Engineer: The target is the HTH-type transcriptional regulator MhqR from Bacillus subtilis: MTEKSLKLFIVLSRAYRSINDHMNKHIHKHGLNPTEFAVLELLYHKGDQPLQQIGDKILLASGSITYVVDKLEQKELLIRKASPTDRRVTFAQITEKGIGLLNDIFPDHAAEIDEMISVLSEEEVEMCTEMLKRVGLNAKQFHNK

The starting binder is a nanobody, numbered sequentially like the target: EVQLVESGGGLVQPGGSLTLSCAASGSTISDYMMAWYRQAPGKKRELVAGINAGGTTFYADSVKGRFTISRDNAKNSVYLQMNSLRAEDTAVYYCAVIVYRGSPFSHWGQGTLVTVSS

Structure prediction before any mutation:
């Protein structure tokens, strides 16, 4: 079991890296780095977010969220605004330009992922998704210890 | 797991109005971005309108000013108000959940037909 578990971990890590490297190359063609894209993607789907929460929500390992937000604001893809209920809290809001950029990216983004995953049947994709979800949820509980 | 059922399609004259509804079941949609797509015969499915979890809306240029997307999270539903309809709006309209990382994957409804003809 230990040898099989280590093999699964290595294979999972390599598969993720290969897919992610390709997707990062795709993102870069649109003038964004992966962290900038992750911030825009969060705001696009979830709406306005307090700056202090963005790093955790996009799983930023290191670095300053302020620097990333500064870069995106310079590109006019988001704006800062003060919270209406607490002026000490600053929110990030995606702009119409940012929404338009993501609307250009996402159809190609989804198609690239689908092509890379297409070596699996629909049933295999469903099985793999459920197995990885179970492992991920279990691993998350170790973090809380 | 989430099921989406569209309704409200039909035959309408140019310049007329329709309201499409999308009822979701199996999961709440309040945390997800929702969208309307349409597909005319012989054409690719295209994005019409979206609304994110925070309520921000966006529209394809071809429908901007004429269509309004909205959501009612208490009813687990999404709506598309279509005004000033034109022949080129004729299509099957689909409701969708748009995937975000760490969220459930996207699902499509079965669609509802809108025909704009005199």
């Amino acid at each position: 079991m230990t040898e099989k578990s280590l093999k699964l971990f290595i294979v999972l890590s390599r598969a993720y890296r290969s897919i992610n490297d390709h997707m990062n190359k795709h993102i870069h063609k649109h003038g964004l780095n992966p962290t900038e894209f992750a911030v825009l993607e969060l705001l696009y789907h979830k709406g306005d977010q307090p700056l202090q929460q963005i790093g955790d929500k996009i799983l930023l390992a290191s670095g300053s969220i302020t620097y990333v937000v500064d870069k995106l604001e310079q590109k006019e893809l988001l704006i800062r605004k003060a919270s209406p209920t607490d002026r000490r809290v600053t929110f990030a809001q995606i702009t119409e330009k940012g929404i338009g950029l993501l609307n250009d990216i996402f159809p190609d983004h989804a198609a690239e992922i689908d092509e890379m995953i297409s070596v699996l049947s629909e049933e295999e994709v469903e099985m793999c998704t459920e197995m990885l979800k179970r492992v991920g949820l279990n691993a998350k509980q170790f973090h809380n210890k | 797991e989430v099921q989406l059922v569209e309704s409200g399609g039909g035959l309408v004259q140019p310049g007329g109005s329709l309201t499409l509804s999308c009822a979701a079941s199996g999961s709440t949609i309040s945390d997800y971005m929702m969208a309307w797509y349409r597909q005319a015969p012989g054409k690719k499915r295209e994005l019409v309108a979206g609304i994110n979890a925070g309520g921000t809306t966006f529209y394809a240029d071809s429908v901007k000013g004429r269509f309004t997307i909205s959501r009612d999270n208490a009813k687990n539903s999404v709506y598309l108000q279509m005004n000033s309809l034109r022949a080129e709006d004729t299509a099957v309209y689909y409701c969708a959940v748009i995937v975000y990382r760490g969220s459930p994957f996207s699902h499509w409804g079965q669609g509802t037909l809108v025909t704009v003809s005199s």

Analyst: All the structures and binding outcomes here are computed, not measured.

Engineer: What comes of changing the binder's tyrosine 100 to histidine and arginine 101 to histidine?

Analyst: Predicted binding is about the same, so the starting design remains the current lead. Tyr100 rests against the target's Glu41, Leu42, His45 and Lys46, whereas His100 only grazes Glu41 and His45. His101 replaces a salt bridge to Glu41 with hydrogen bonds and meets target Phe37 and Phe106, which may compensate.

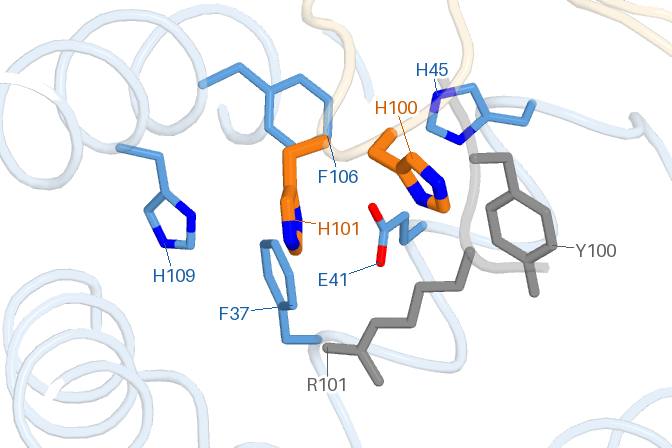
Tyrosine 100 to histidine and arginine 101 to histidine, old binder overlaid on the new pose, with old side chains gray, new ones orange and target residues, including Glu41 and His45, blue. Dashes in these pictures mark polar contacts in a single prediction; a bond that most other predictions lack is treated as absent in the text.

Engineer: And alanine 53 to tyrosine with glycine 54 to asparagine?

Analyst: That mutant is far inferior by the score. Ala53 in CDR2 makes a main-chain hydrogen bond with target His45, and Gly54 lies lightly against Lys46 and Gly47. Larger residues may crowd this close approach, but the mutant cannot be placed reliably, so its contacts are unknown.

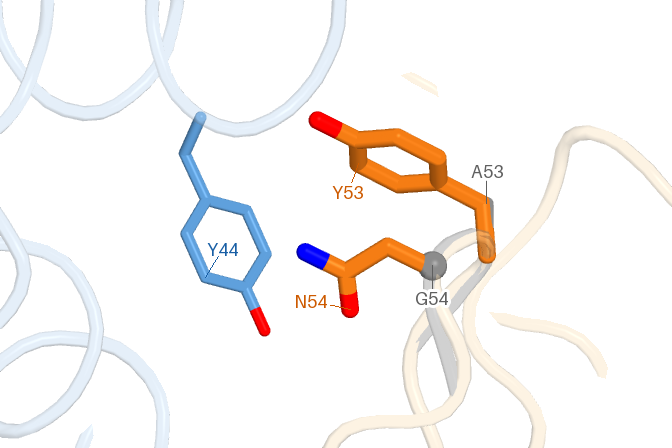
Alanine 53 to tyrosine and glycine 54 to asparagine, old binder overlaid, with target Tyr44.

Engineer: What about methionine 33 to leucine?

Analyst: It is predicted to strengthen binding and becomes the current lead. Both side chains sit in CDR1 against the target's Tyr44 and His45. Since the partners are unchanged, I can only infer that branched, less flexible leucine fits those rings better.

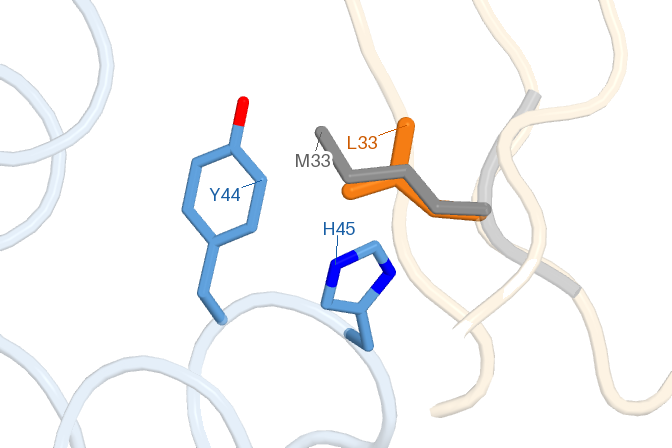
Methionine 33 to leucine beside target Tyr44 and His45.

Engineer: How does threonine 56 to methionine fare with arginine 101 to glutamine?

Analyst: The pair is computed to be unfavorable. Met56 extends a faint contact with target Ile99 into packing against Ile94 and Ile99. Gln101, like Arg101 in the current lead, only brushes target Glu41. Despite new contacts elsewhere, binder Ile98 leaves target His45 and Tyr100 leaves Glu41. Neither substitution can be blamed alone.

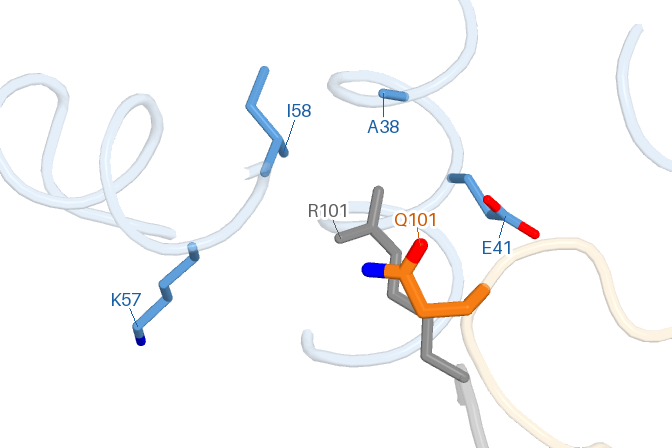
Arginine 101 to glutamine near target Ala38, Glu41 and Lys57.

Engineer: What does glycine 102 to phenylalanine do?

Analyst: Expected affinity hardly moves, and the substitution is not kept. Gly102 has no steady partner, while the new ring reaches the target's Phe106, His109 and Ala110. Binder Ile98 loses its contact with target His45, possibly offsetting the added packing.

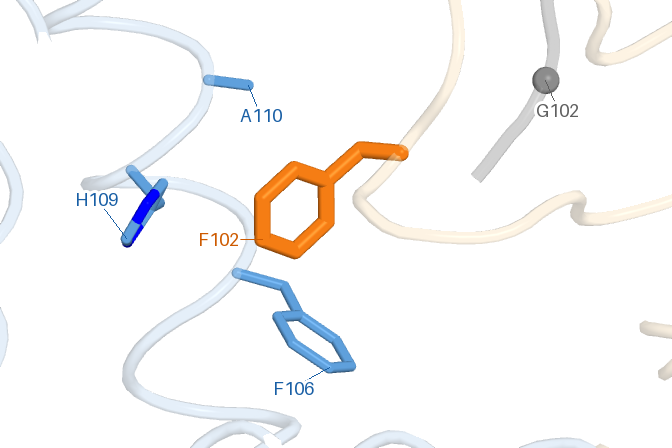
Glycine 102 to phenylalanine, old binder overlaid, with target Phe106, His109 and Ala110.

Engineer: And alanine 53 to tyrosine by itself?

Analyst: This is expected to reduce affinity. Tyr53 keeps alanine's backbone bond to target His45 and its contact with Lys46, but binder Asp31 and Gly54 lose their hydrogen bonds to that lysine. The large ring may displace its neighbors.

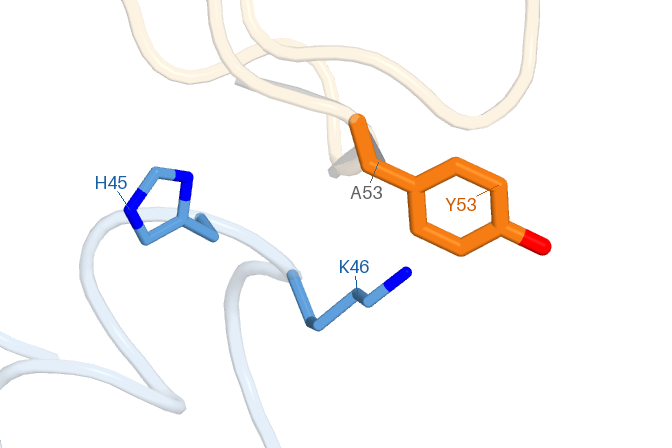
Alanine 53 to tyrosine beside target His45 and Lys46.

Engineer: What happens with phenylalanine 58 to tyrosine?

Analyst: The mutant is slightly inferior by the score. The ring still lies against the target's Tyr44 and Ile99 and adds a hydrogen bond to Tyr44. However, CDR3 contacts shift away from target Glu41, Leu42 and His45, and the new bond may not repay the cost of stripping water from a hydroxyl.

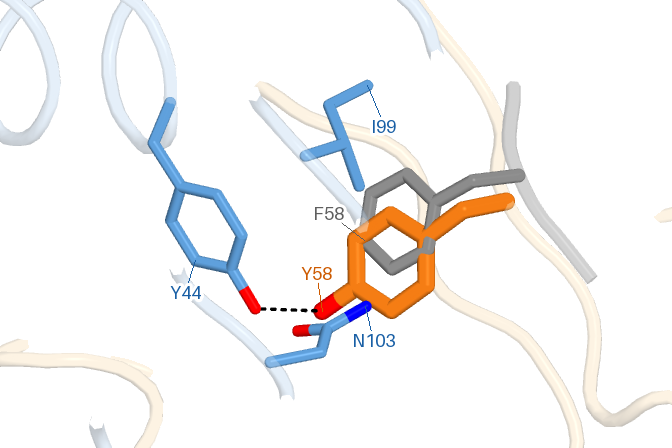
Phenylalanine 58 to tyrosine with target Tyr44, Ile99 and Asn103.

Engineer: How about leucine 33 to lysine?

Analyst: It is predicted to weaken binding greatly. Leucine covers target Tyr44 and His45, while lysine keeps only Tyr44. The binder's Phe58 and Ile98 also lose their hold on those rings. A charged group probably suits this patch poorly, since burying it is costly without an opposite charge nearby.

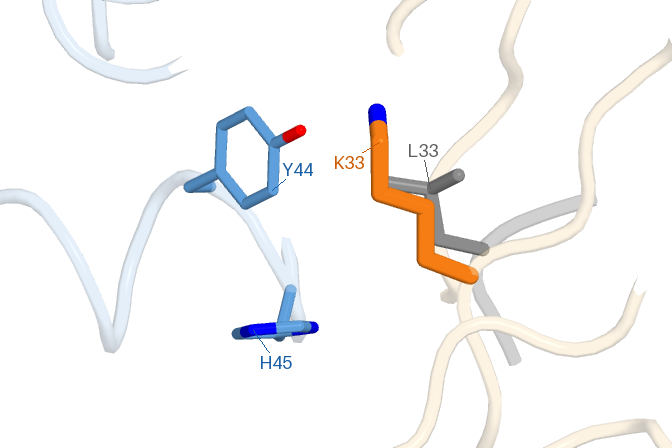
Leucine 33 to lysine beside target Tyr44 and His45.

Engineer: What of alanine 53 to phenylalanine plus threonine 56 to methionine?

Analyst: Together they are computed to be unfavorable. Phe53 preserves alanine's contacts, and Met56 reaches the target's Gln93, Ile94 and Ile99, but binder Gly54 loses its backbone bond to target Lys46. That echoes Tyr53, although the substitutions are not separated here.

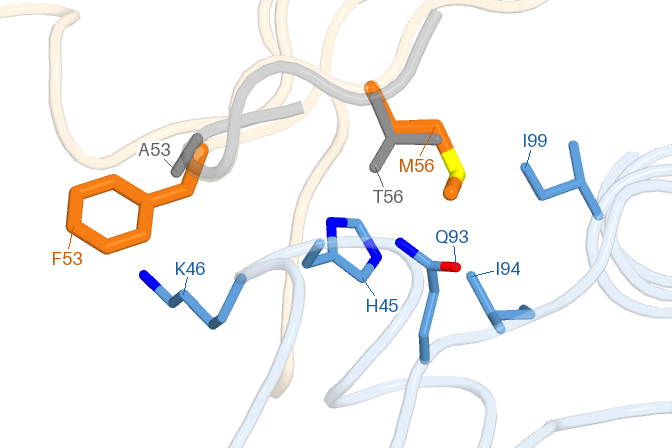
Alanine 53 to phenylalanine and threonine 56 to methionine with target His45, Lys46, Ile94 and Ile99.

Engineer: And asparagine 52 to phenylalanine?

Analyst: By the score, it is far inferior. Asn52 hydrogen-bonds to the backbone of target Leu43 and Tyr44 while nestling against Tyr44 and His45. Phenylalanine is bulkier and its side chain cannot make those bonds, which may be why no dependable binding geometry emerges.

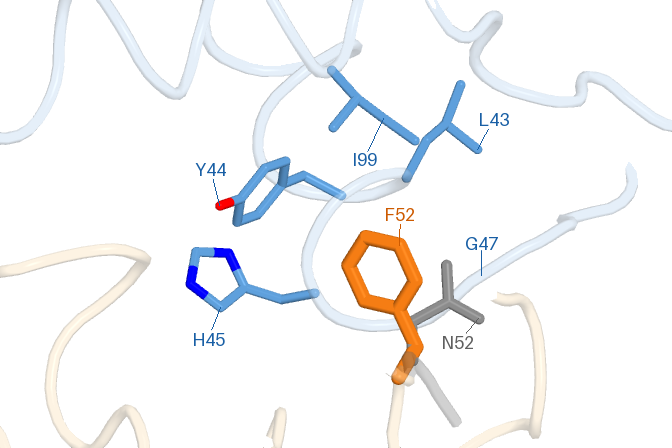
Asparagine 52 to phenylalanine with target Leu43, Tyr44 and His45.

Engineer: What follows from threonine 56 to phenylalanine?

Analyst: Predicted binding is essentially unchanged, so threonine stays. The ring presses against target Ile99, which threonine only skims, and binder Ile98 gains a backbone bond to target His45. Binder Gly54 loses its bond to target Lys46, so gains and losses may cancel.

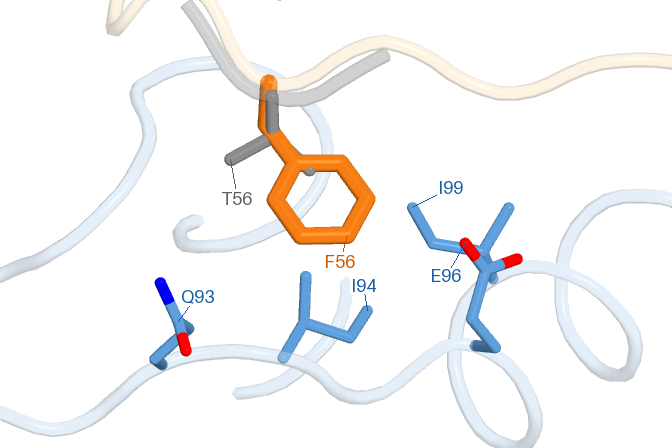
Threonine 56 to phenylalanine near target Ile94 and Ile99.

Engineer: How does tyrosine 100 to phenylalanine compare?

Analyst: Removing the hydroxyl is expected to reduce affinity. Either ring contacts the target's Glu41, Leu42, His45 and Lys46, so the contacts do not explain the drop.

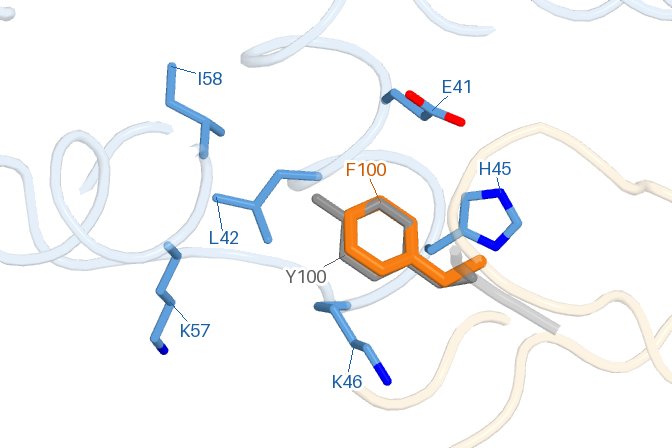
Tyrosine 100 to phenylalanine among target Glu41, Leu42, His45 and Lys46.

Engineer: What about isoleucine 98 to arginine with serine 103 to asparagine?

Analyst: This mutant is slightly superior by the score and becomes the current lead. Ile98 leans on target His45, whereas Arg98 hydrogen-bonds to target Tyr44. Binder residue 103 has no steady partner before or after. The new bond may help, but the gain belongs to the pair.

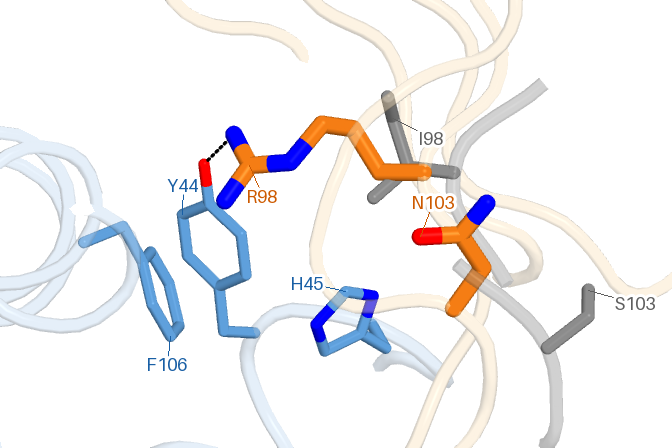
Isoleucine 98 to arginine and serine 103 to asparagine with target Tyr44, His45 and Phe106.

Engineer: And arginine 98 to isoleucine with tyrosine 100 to serine?

Analyst: The result is computed to be about neutral, and the current lead stands. The bond from residue 98 to target Tyr44 disappears, and little Ser100 only grazes Glu41 and His45. Binder Arg101 gains contacts with target Phe37, Glu41 and Phe106, suggesting that CDR3 can rearrange to cover the loss.

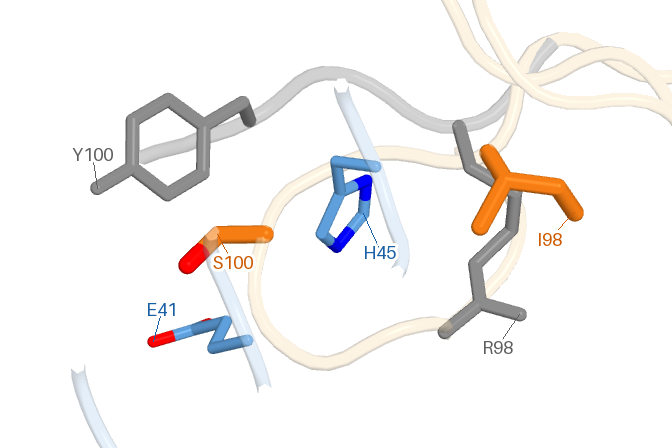
Arginine 98 to isoleucine and tyrosine 100 to serine, old binder overlaid, with target Glu41 and His45.

Engineer: What does glycine 102 to phenylalanine do in this background?

Analyst: Predicted affinity again stays level, so glycine remains. Where glycine has no stable contact, Phe102 meets target Phe106, His109, Ala110 and Ile113 and makes a backbone bond to Glu41. Binder Arg101 loses its salt bridge to that glutamate, perhaps balancing the gain.

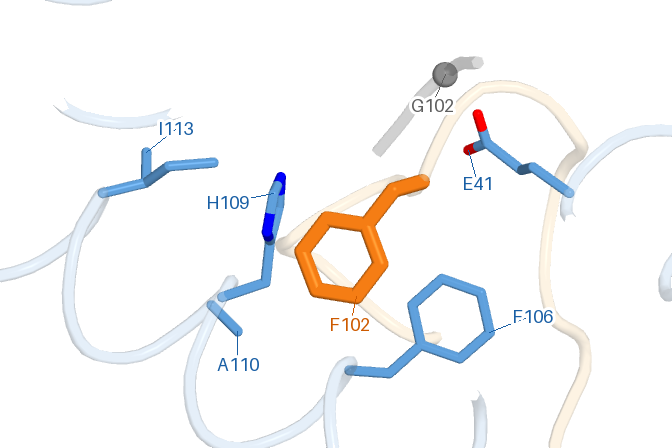
Glycine 102 to phenylalanine, old binder overlaid, with target Glu41, Phe106 and Ile113.

Engineer: How about glycine 54 to tyrosine and phenylalanine 105 to leucine?

Analyst: They are predicted to weaken binding sharply. Tyr54 trades glycine's backbone bond with target Lys46 for contacts with Gly47 and Asp48. Binder Asn52 loses its bond to target Leu43, and binder Lys64 its salt bridge to Glu96. Residue 105 has no steady target contact either way, so a disturbed CDR2 is a plausible but unisolated cause.

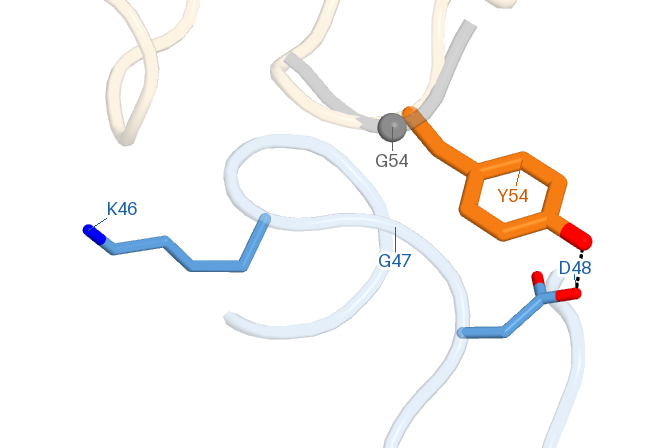
Glycine 54 to tyrosine beside target Lys46, Gly47 and Asp48.

Engineer: And proline 104 to glycine?

Analyst: It is expected to enhance affinity and becomes the current lead. Proline has no steady partner, and glycine only brushes target Phe106. However, binder Asn103 now hydrogen-bonds to target His109 and Ala110, while Arg101 swaps its salt bridge to Glu41 for a backbone bond. Removing proline's constraint probably lets CDR3 settle against the helix.

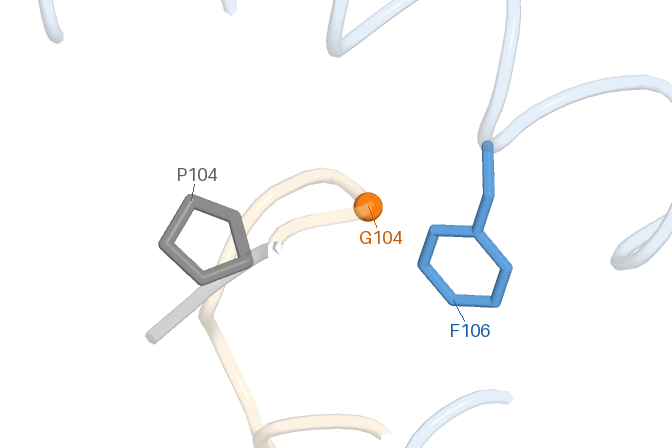
Proline 104 to glycine near target Phe106.

Engineer: What comes of arginine 98 to tryptophan with arginine 101 to histidine?

Analyst: The combination is computed to be strongly unfavorable. Trp98 gives up the hydrogen bond to target Tyr44 for one to His45 and lies against Tyr44, His45 and Phe106. His101 keeps the backbone bond to target Glu41. Binder Leu47, Asn52 and Lys64 lose their links to target Asn103, Leu43 and Glu96, respectively, suggesting that the whole nanobody shifts.

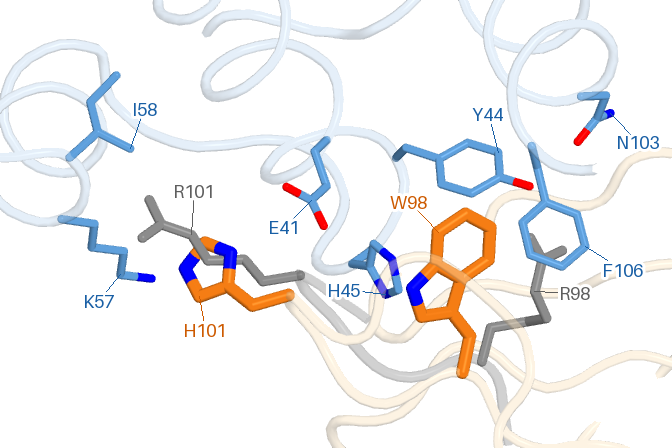
Arginine 98 to tryptophan and arginine 101 to histidine with target Glu41, Tyr44, His45 and Phe106.

Engineer: What about alanine 53 to histidine?

Analyst: Predicted binding is much the same, and alanine stays. His53 retains the backbone bond to target His45 and the contact with Lys46, though binder Asp61 comes near the like-charged target Glu96. Unlike the Tyr53 and Phe53 mutants, this one preserves the backbone bond of binder Gly54, perhaps because its ring is smaller.

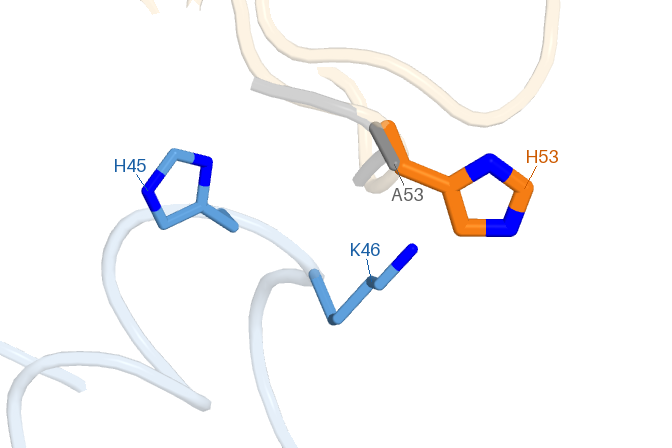
Alanine 53 to histidine beside target His45 and Lys46.

Engineer: Which design is best overall?

Analyst: The one combining methionine 33 to leucine, isoleucine 98 to arginine, serine 103 to asparagine and proline 104 to glycine. It is far superior to the start by the score, and its interface is predicted with confidence.

Its sequence is: EVQLVESGGGLVQPGGSLTLSCAASGSTISDYLMAWYRQAPGKKRELVAGINAGGTTFYADSVKGRFTISRDNAKNSVYLQMNSLRAEDTAVYYCAVRVYRGNGFSHWGQGTLVTVSS

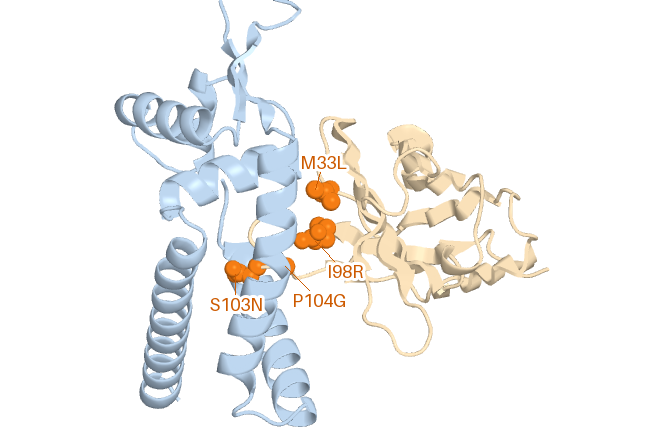
The final complex, with the target pale blue, the binder pale orange and the substituted side chains as orange spheres.

Engineer: What does this target want from a binder?

Analyst: The predictions favor a close fit around the target's Tyr44, His45 and Lys46. On the binder, that means nonpolar Leu33 and Phe58 for packing, Asn52 for its small hydrogen-bonding amide, and compact Ala53 and Gly54 for backbone pairing, although histidine is tolerated at 53. Framework Lys64 supplies a positive charge opposite target Glu96.

In CDR3, they favor Arg98 bonding to target Tyr44, tyrosine over phenylalanine at 100, and flexible Gly104 beside a polar Asn103 that reaches target His109 and Ala110. They disfavor lysine at 33, phenylalanine at 52, tyrosine at 53, and the combinations that enlarge 54 or put tryptophan at 98. Extra hydrophobic contact at 56 or 102 brings no predicted gain.